The target is a bacterial gamma-glutamylcyclotransferase AIG2-like domain-containing protein, possibly just one domain of it.

Target sequence: MRPELLFVYGTLRRGAGSRMHGLIARSGTFVGMATFQGLLYRIGTYPGAVASANPRHTVLGEIYRLRAPDFVFRRLDRYEGCGPGFGQDPEYARKRCPLTLASGEAVQAWIYLYIHHTEDLPLIPSGDFLHRSAR

Starting antibody Fv, with heavy (HC) and light (LC) chains each numbered sequentially: VH: EVQLVESGGGLVQPGRSLTLSCGASGFTFDKYAMHWVRQAPGKGLEWVSGINYRKSYKGYADSVKGRFIISRDNAKNSLYLHMRSLTAEDTALYYCAKSKYRHSRRFSNLKYWGQGTLVTVSS VL: QSVLTQPPSVSAAPGQKVAISCSGSTSDDGRFSLSWYQQFPGTAPKLLLYDNISRTSGIPDRFSGSKSGTSATLGITGLQTGDEAVYFCSTEINRIRRTLFGGGTKLTVL

Every structure and binding effect here is a computer prediction, and none has been measured.

## Trial 1: HC R54F + HC R106G

This pair is predicted to destabilize the complex severely. HC Arg54 starts out grazing the target's Gln88 and Ile115 to His117, while HC Arg106 rests against target Ile43. With two positive charges gone, the antibody cannot be placed reliably, so neither swap can be singled out.

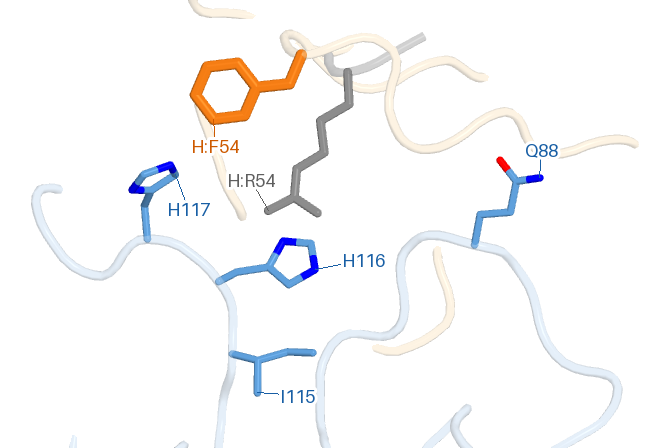
HC R54F near target Gln88, Ile115, His116 and His117, with the old side chain gray, the new one orange and target residues blue. The close-ups each come from a single predicted structure, whose polar contacts are dashed; the discussion ignores those that don't recur across predictions.

## Trial 2: HC R105P + LC G30A

Computed binding goes up, and both swaps enter the baseline. HC Pro105 gives up arginine's hydrogen bond to the target's Asp89 backbone but stays against Glu91 and His116. LC Arg97 now bonds to that backbone instead. LC Ala30 settles against target Thr11, Gly17 and Ser18, which glycine only brushed. The added methyl or stiffer loops could explain the gain.

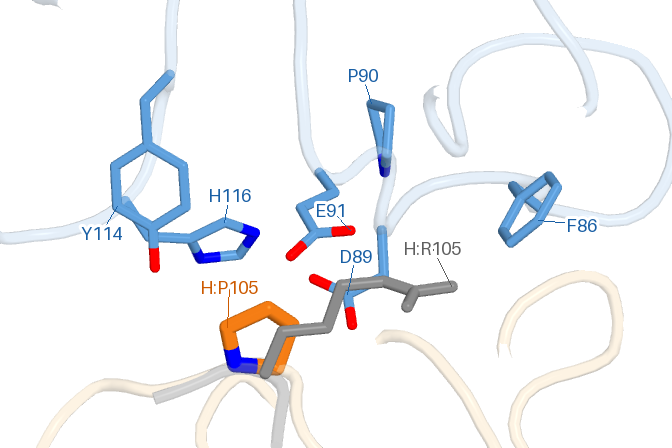
HC R105P beside target Asp89, Glu91 and His116.

## Trial 3: HC S56L + LC D29Y

The modelled interaction gets weaker, so the baseline stands. HC Leu56 makes fuller contact with target Gln88 than serine did. However, LC Tyr29 loses aspartate's faint contact with target Gly17, and neighboring LC Ala30 comes off Gly17 too. Disturbing this light-chain loop may cost more than leucine adds.

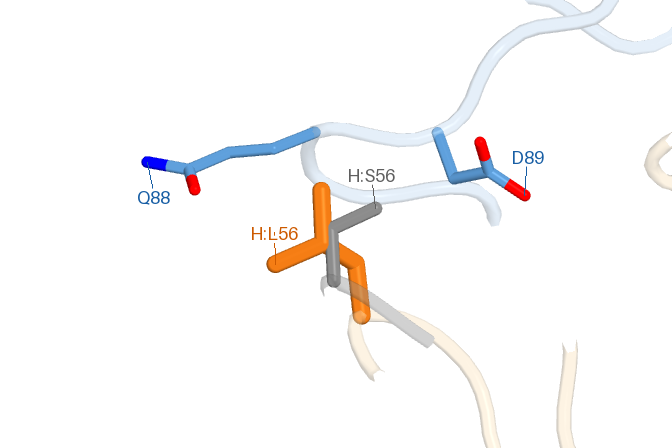
HC S56L with target Gln88 and Asp89.

## Trial 4: HC S56Y + HC P105A

These swaps are computed to be unfavorable and are dropped. HC Tyr56 lies against target Gln88 and Asp89, which serine only skimmed, and HC Ala105 keeps proline's partners, Glu91 and His116. The contacts don't explain the loss, though alanine does lack proline's backbone restraint.

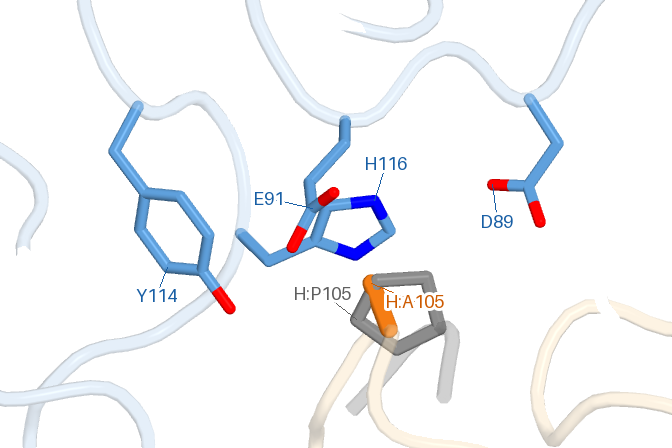
HC P105A among target Asp89, Glu91, Tyr114 and His116.

## Trial 5: HC P105M + LC R31L

This variant is expected to be a much weaker binder than the baseline and is discarded. LC Arg31 sits against target Tyr46 and Tyr79, hydrogen-bonds to the Tyr79 backbone and forms salt bridges with Glu80 and Glu91. Leucine has no charge or side-chain donors and keeps none of this. The antibody shifts, with HC Met105 touching target Asp89 and His116. Losing the arginine is the likelier cause, though it isn't tested alone.

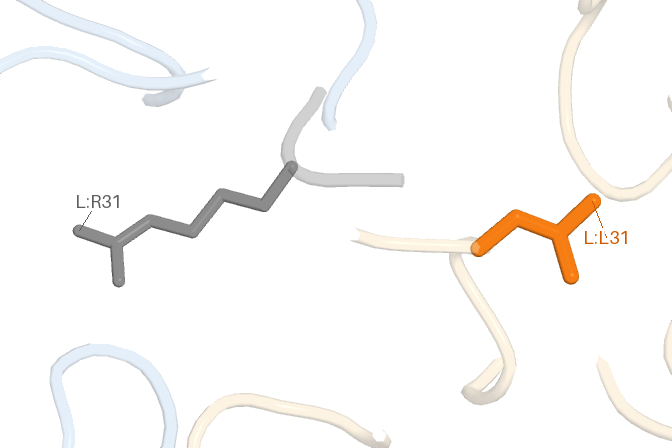
LC R31L, with the old binder overlaid on the new pose and no target residue near enough to draw.

## Trial 6: HC R54D + HC H103W

Computed binding goes down, and neither swap is kept. HC Trp103 retains histidine's contact with target His117 and reaches Glu119. HC Asp54 loses arginine's light contacts with target Asp89, Ile115 and His116, and HC Pro105 slips off Glu91. A negative charge near Asp89 may be unwelcome, or tryptophan may be too bulky.

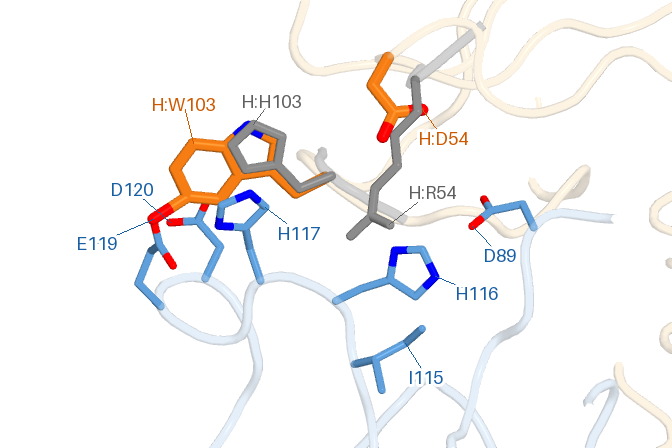
HC H103W + HC R54D with target Asp89, His116, His117 and Glu119.

## Trial 7: HC H103Y

This swap is predicted to stabilize the complex and joins the baseline. HC Tyr103 touches target His117, as histidine did, and extends to Glu119. A longer aromatic with a polar tip probably suits this polar patch. Tryptophan reaches the same residues, so its partner swap or its bulk may account for trial 6.

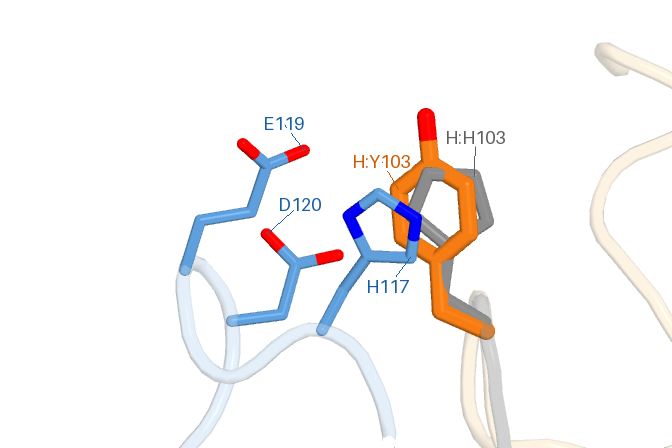
HC H103Y next to target His117, Glu119 and Asp120.

## Trial 8: HC Y53I + HC Y57W

With these swaps the modelled interaction gets weaker, leaving the baseline unchanged. HC Tyr53 hydrogen-bonds to target His116, whereas isoleucine has no hydroxyl and makes no lasting contact. HC Trp57 only brushes target Asp89, which tyrosine leaned on. Either loss could matter.

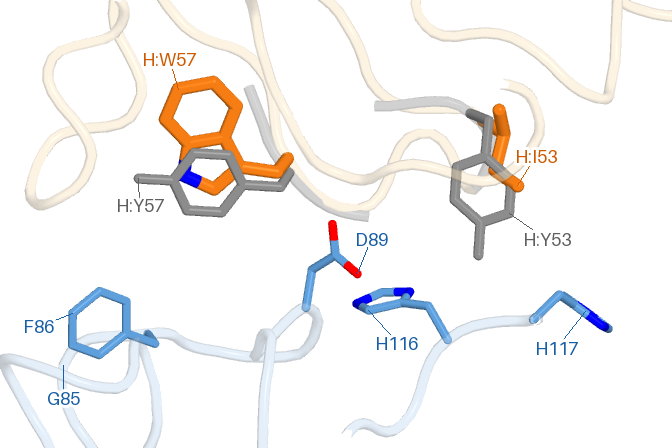
HC Y53I + HC Y57W near target Phe86, Asp89, His116 and His117.

## Trial 9: HC N109K + LC N94K

The pair is computed to be favorable and is carried forward. LC Asn94 only grazed target Tyr46 and Phe86, but lysine lies along Tyr46 and forms a salt bridge with Glu91. HC Lys109 just reaches target Gly44, where asparagine had no stable contact.

HC Arg106 also pairs with Glu91, while LC Arg31 trades both salt bridges for hydrogen bonds with target Thr45 and Tyr79. The contacts point toward LC Lys94, but the two swaps aren't separated.

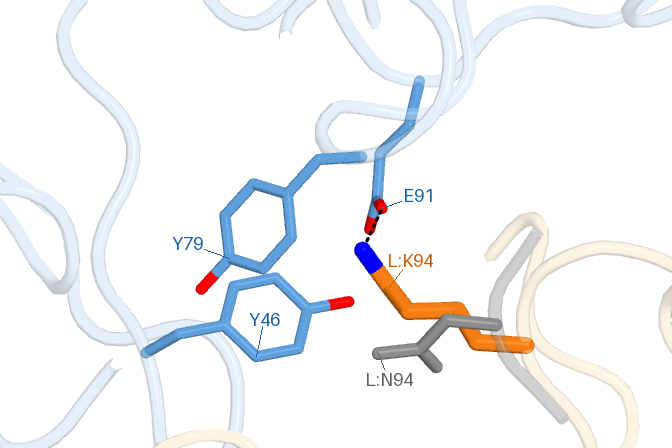
LC N94K with target Tyr46, Tyr79 and Glu91.

## Trial 10: HC Y57W

On its own, this swap is predicted to destabilize the complex, and it is set aside. Both rings only skim target Asp89 in this comparison, with tryptophan also brushing Gln88. However, HC Asn52 and LC Arg97 lose close packing with Asp89, and LC Arg95 leaves target Arg78. The larger ring may unsettle its neighbors.

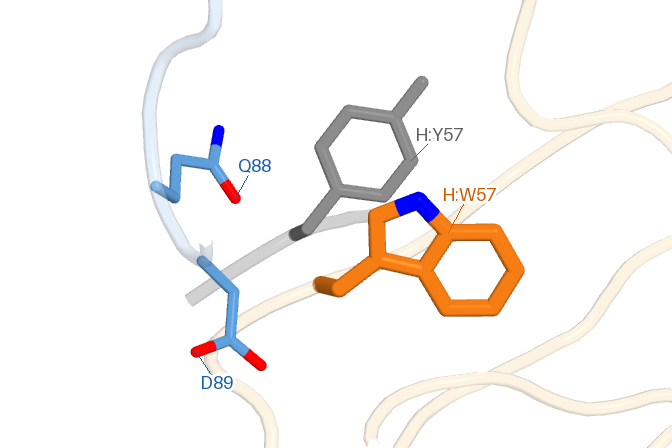
HC Y57W beside target Gln88 and Asp89.

## Trial 11: HC Y57W + HC S104N

Computed binding goes down, so the baseline holds. HC Asn104 lightly touches target Ile43, Tyr114 and Leu121, where serine had no regular partner. HC Trp57 still only skims target Asp89, HC Asn52 again loosens from it, and HC Arg106 loses its Glu91 salt bridge. Asparagine doesn't make up for the tryptophan.

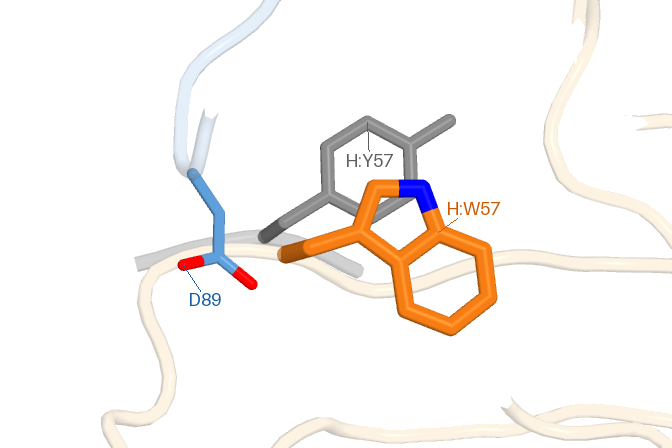
HC Y57W with target Asp89.

## Trial 12: LC S33D + LC K94R

The result is expected to be a weaker binder and is not retained. LC Arg94 preserves lysine's contacts with target Tyr46 and Glu91, and LC Asp33 presses closer to target Thr45 than serine did. LC Arg31 regains its Glu80 salt bridge but loses its backbone hydrogen bond to Thr45, and both it and LC Ala30 leave target Thr11. Either swap may be displacing that loop.

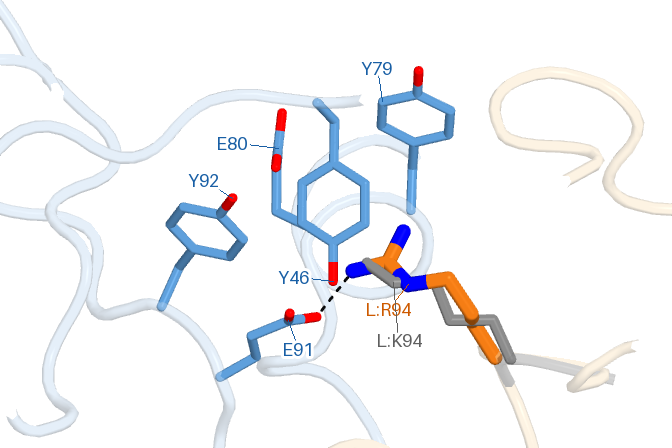
LC K94R among target Tyr46, Tyr79, Glu80 and Glu91.

## Trial 13: HC S104N + LC R97E

The modelled interaction gets far weaker, and both swaps are dropped. LC Arg97 holds target Asp89 through a salt bridge, a backbone hydrogen bond and close packing. Glutamate loses all three and is probably repelled. HC Asn104 makes only glancing contacts, so the charge reversal is the likelier cause.

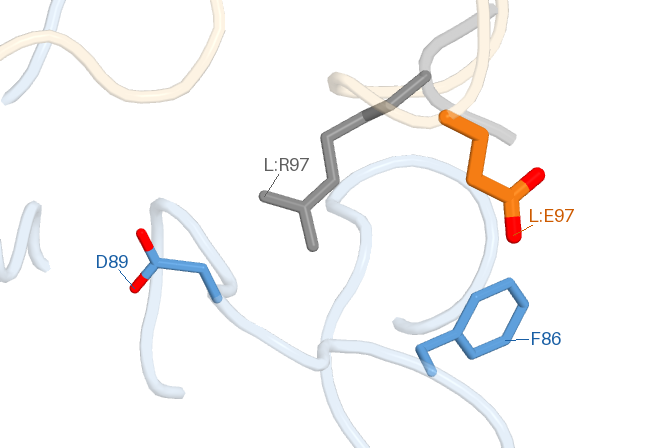
LC R97E with target Phe86 and Asp89.

## Trial 14: HC S104N + HC F107H

This combination is computed to be unfavorable, and the baseline stays. Neither position contacts the target consistently, before or after. Still, HC Asn52 and LC Arg97 loosen from target Asp89, and HC Pro105 from Glu91. The effect is presumably indirect, perhaps through the shape of the third heavy-chain loop.

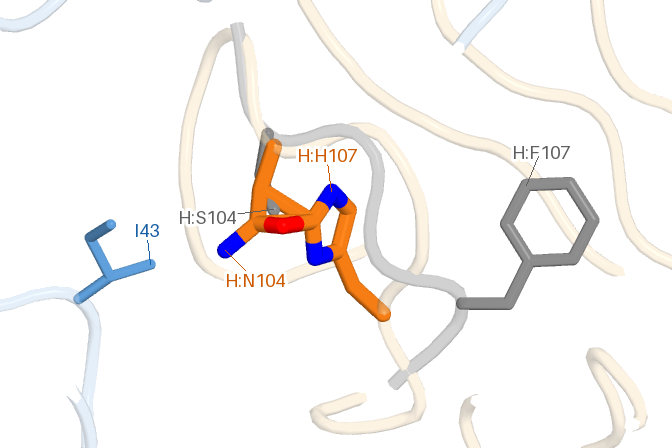
HC S104N + HC F107H near target Ile43.

## The final design and what the target wants

The best design comes from trial 9 and carries HC H103Y + HC R105P + HC N109K + LC G30A + LC N94K. It is expected to be a much stronger binder than the start, with moderate confidence in the modelled interface.

Final sequence: VH: EVQLVESGGGLVQPGRSLTLSCGASGFTFDKYAMHWVRQAPGKGLEWVSGINYRKSYKGYADSVKGRFIISRDNAKNSLYLHMRSLTAEDTALYYCAKSKYRYSPRFSKLKYWGQGTLVTVSS VL: QSVLTQPPSVSAAPGQKVAISCSGSTSDDARFSLSWYQQFPGTAPKLLLYDNISRTSGIPDRFSGSKSGTSATLGITGLQTGDEAVYFCSTEIKRIRRTLFGGGTKLTVL

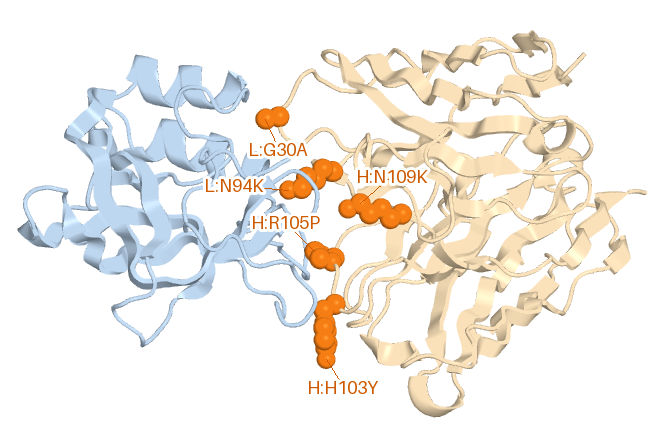
The whole final complex, with the target pale blue, the binder pale orange and side chains that differ from the start as orange spheres.

The predictions favor positive side chains facing the target's acids: LC Arg97 and HC Arg54 at Asp89, LC Lys94 and HC Arg106 at Glu91, and HC Arg102 at Asp120. They also favor hydrogen-bonding groups, with LC Arg31 at target Thr45 and Tyr79, HC Asn52 at Asp89 and HC Tyr53 at His116. Tyrosine suits HC 103, against target His117. Compact residues appear to suit LC 30 (alanine, by target Thr11 and Gly17) and HC 105 (proline, by target Glu91 and His116), though these arrive together.

The clearest single swap to avoid is tryptophan at HC 57. Evidence from paired swaps also argues against removing the interface arginines at LC 31 and LC 97, placing acids near target Asp89, enlarging HC 56 or putting asparagine at HC 104. An added contact is not enough to raise predicted binding, especially when existing ones are lost nearby.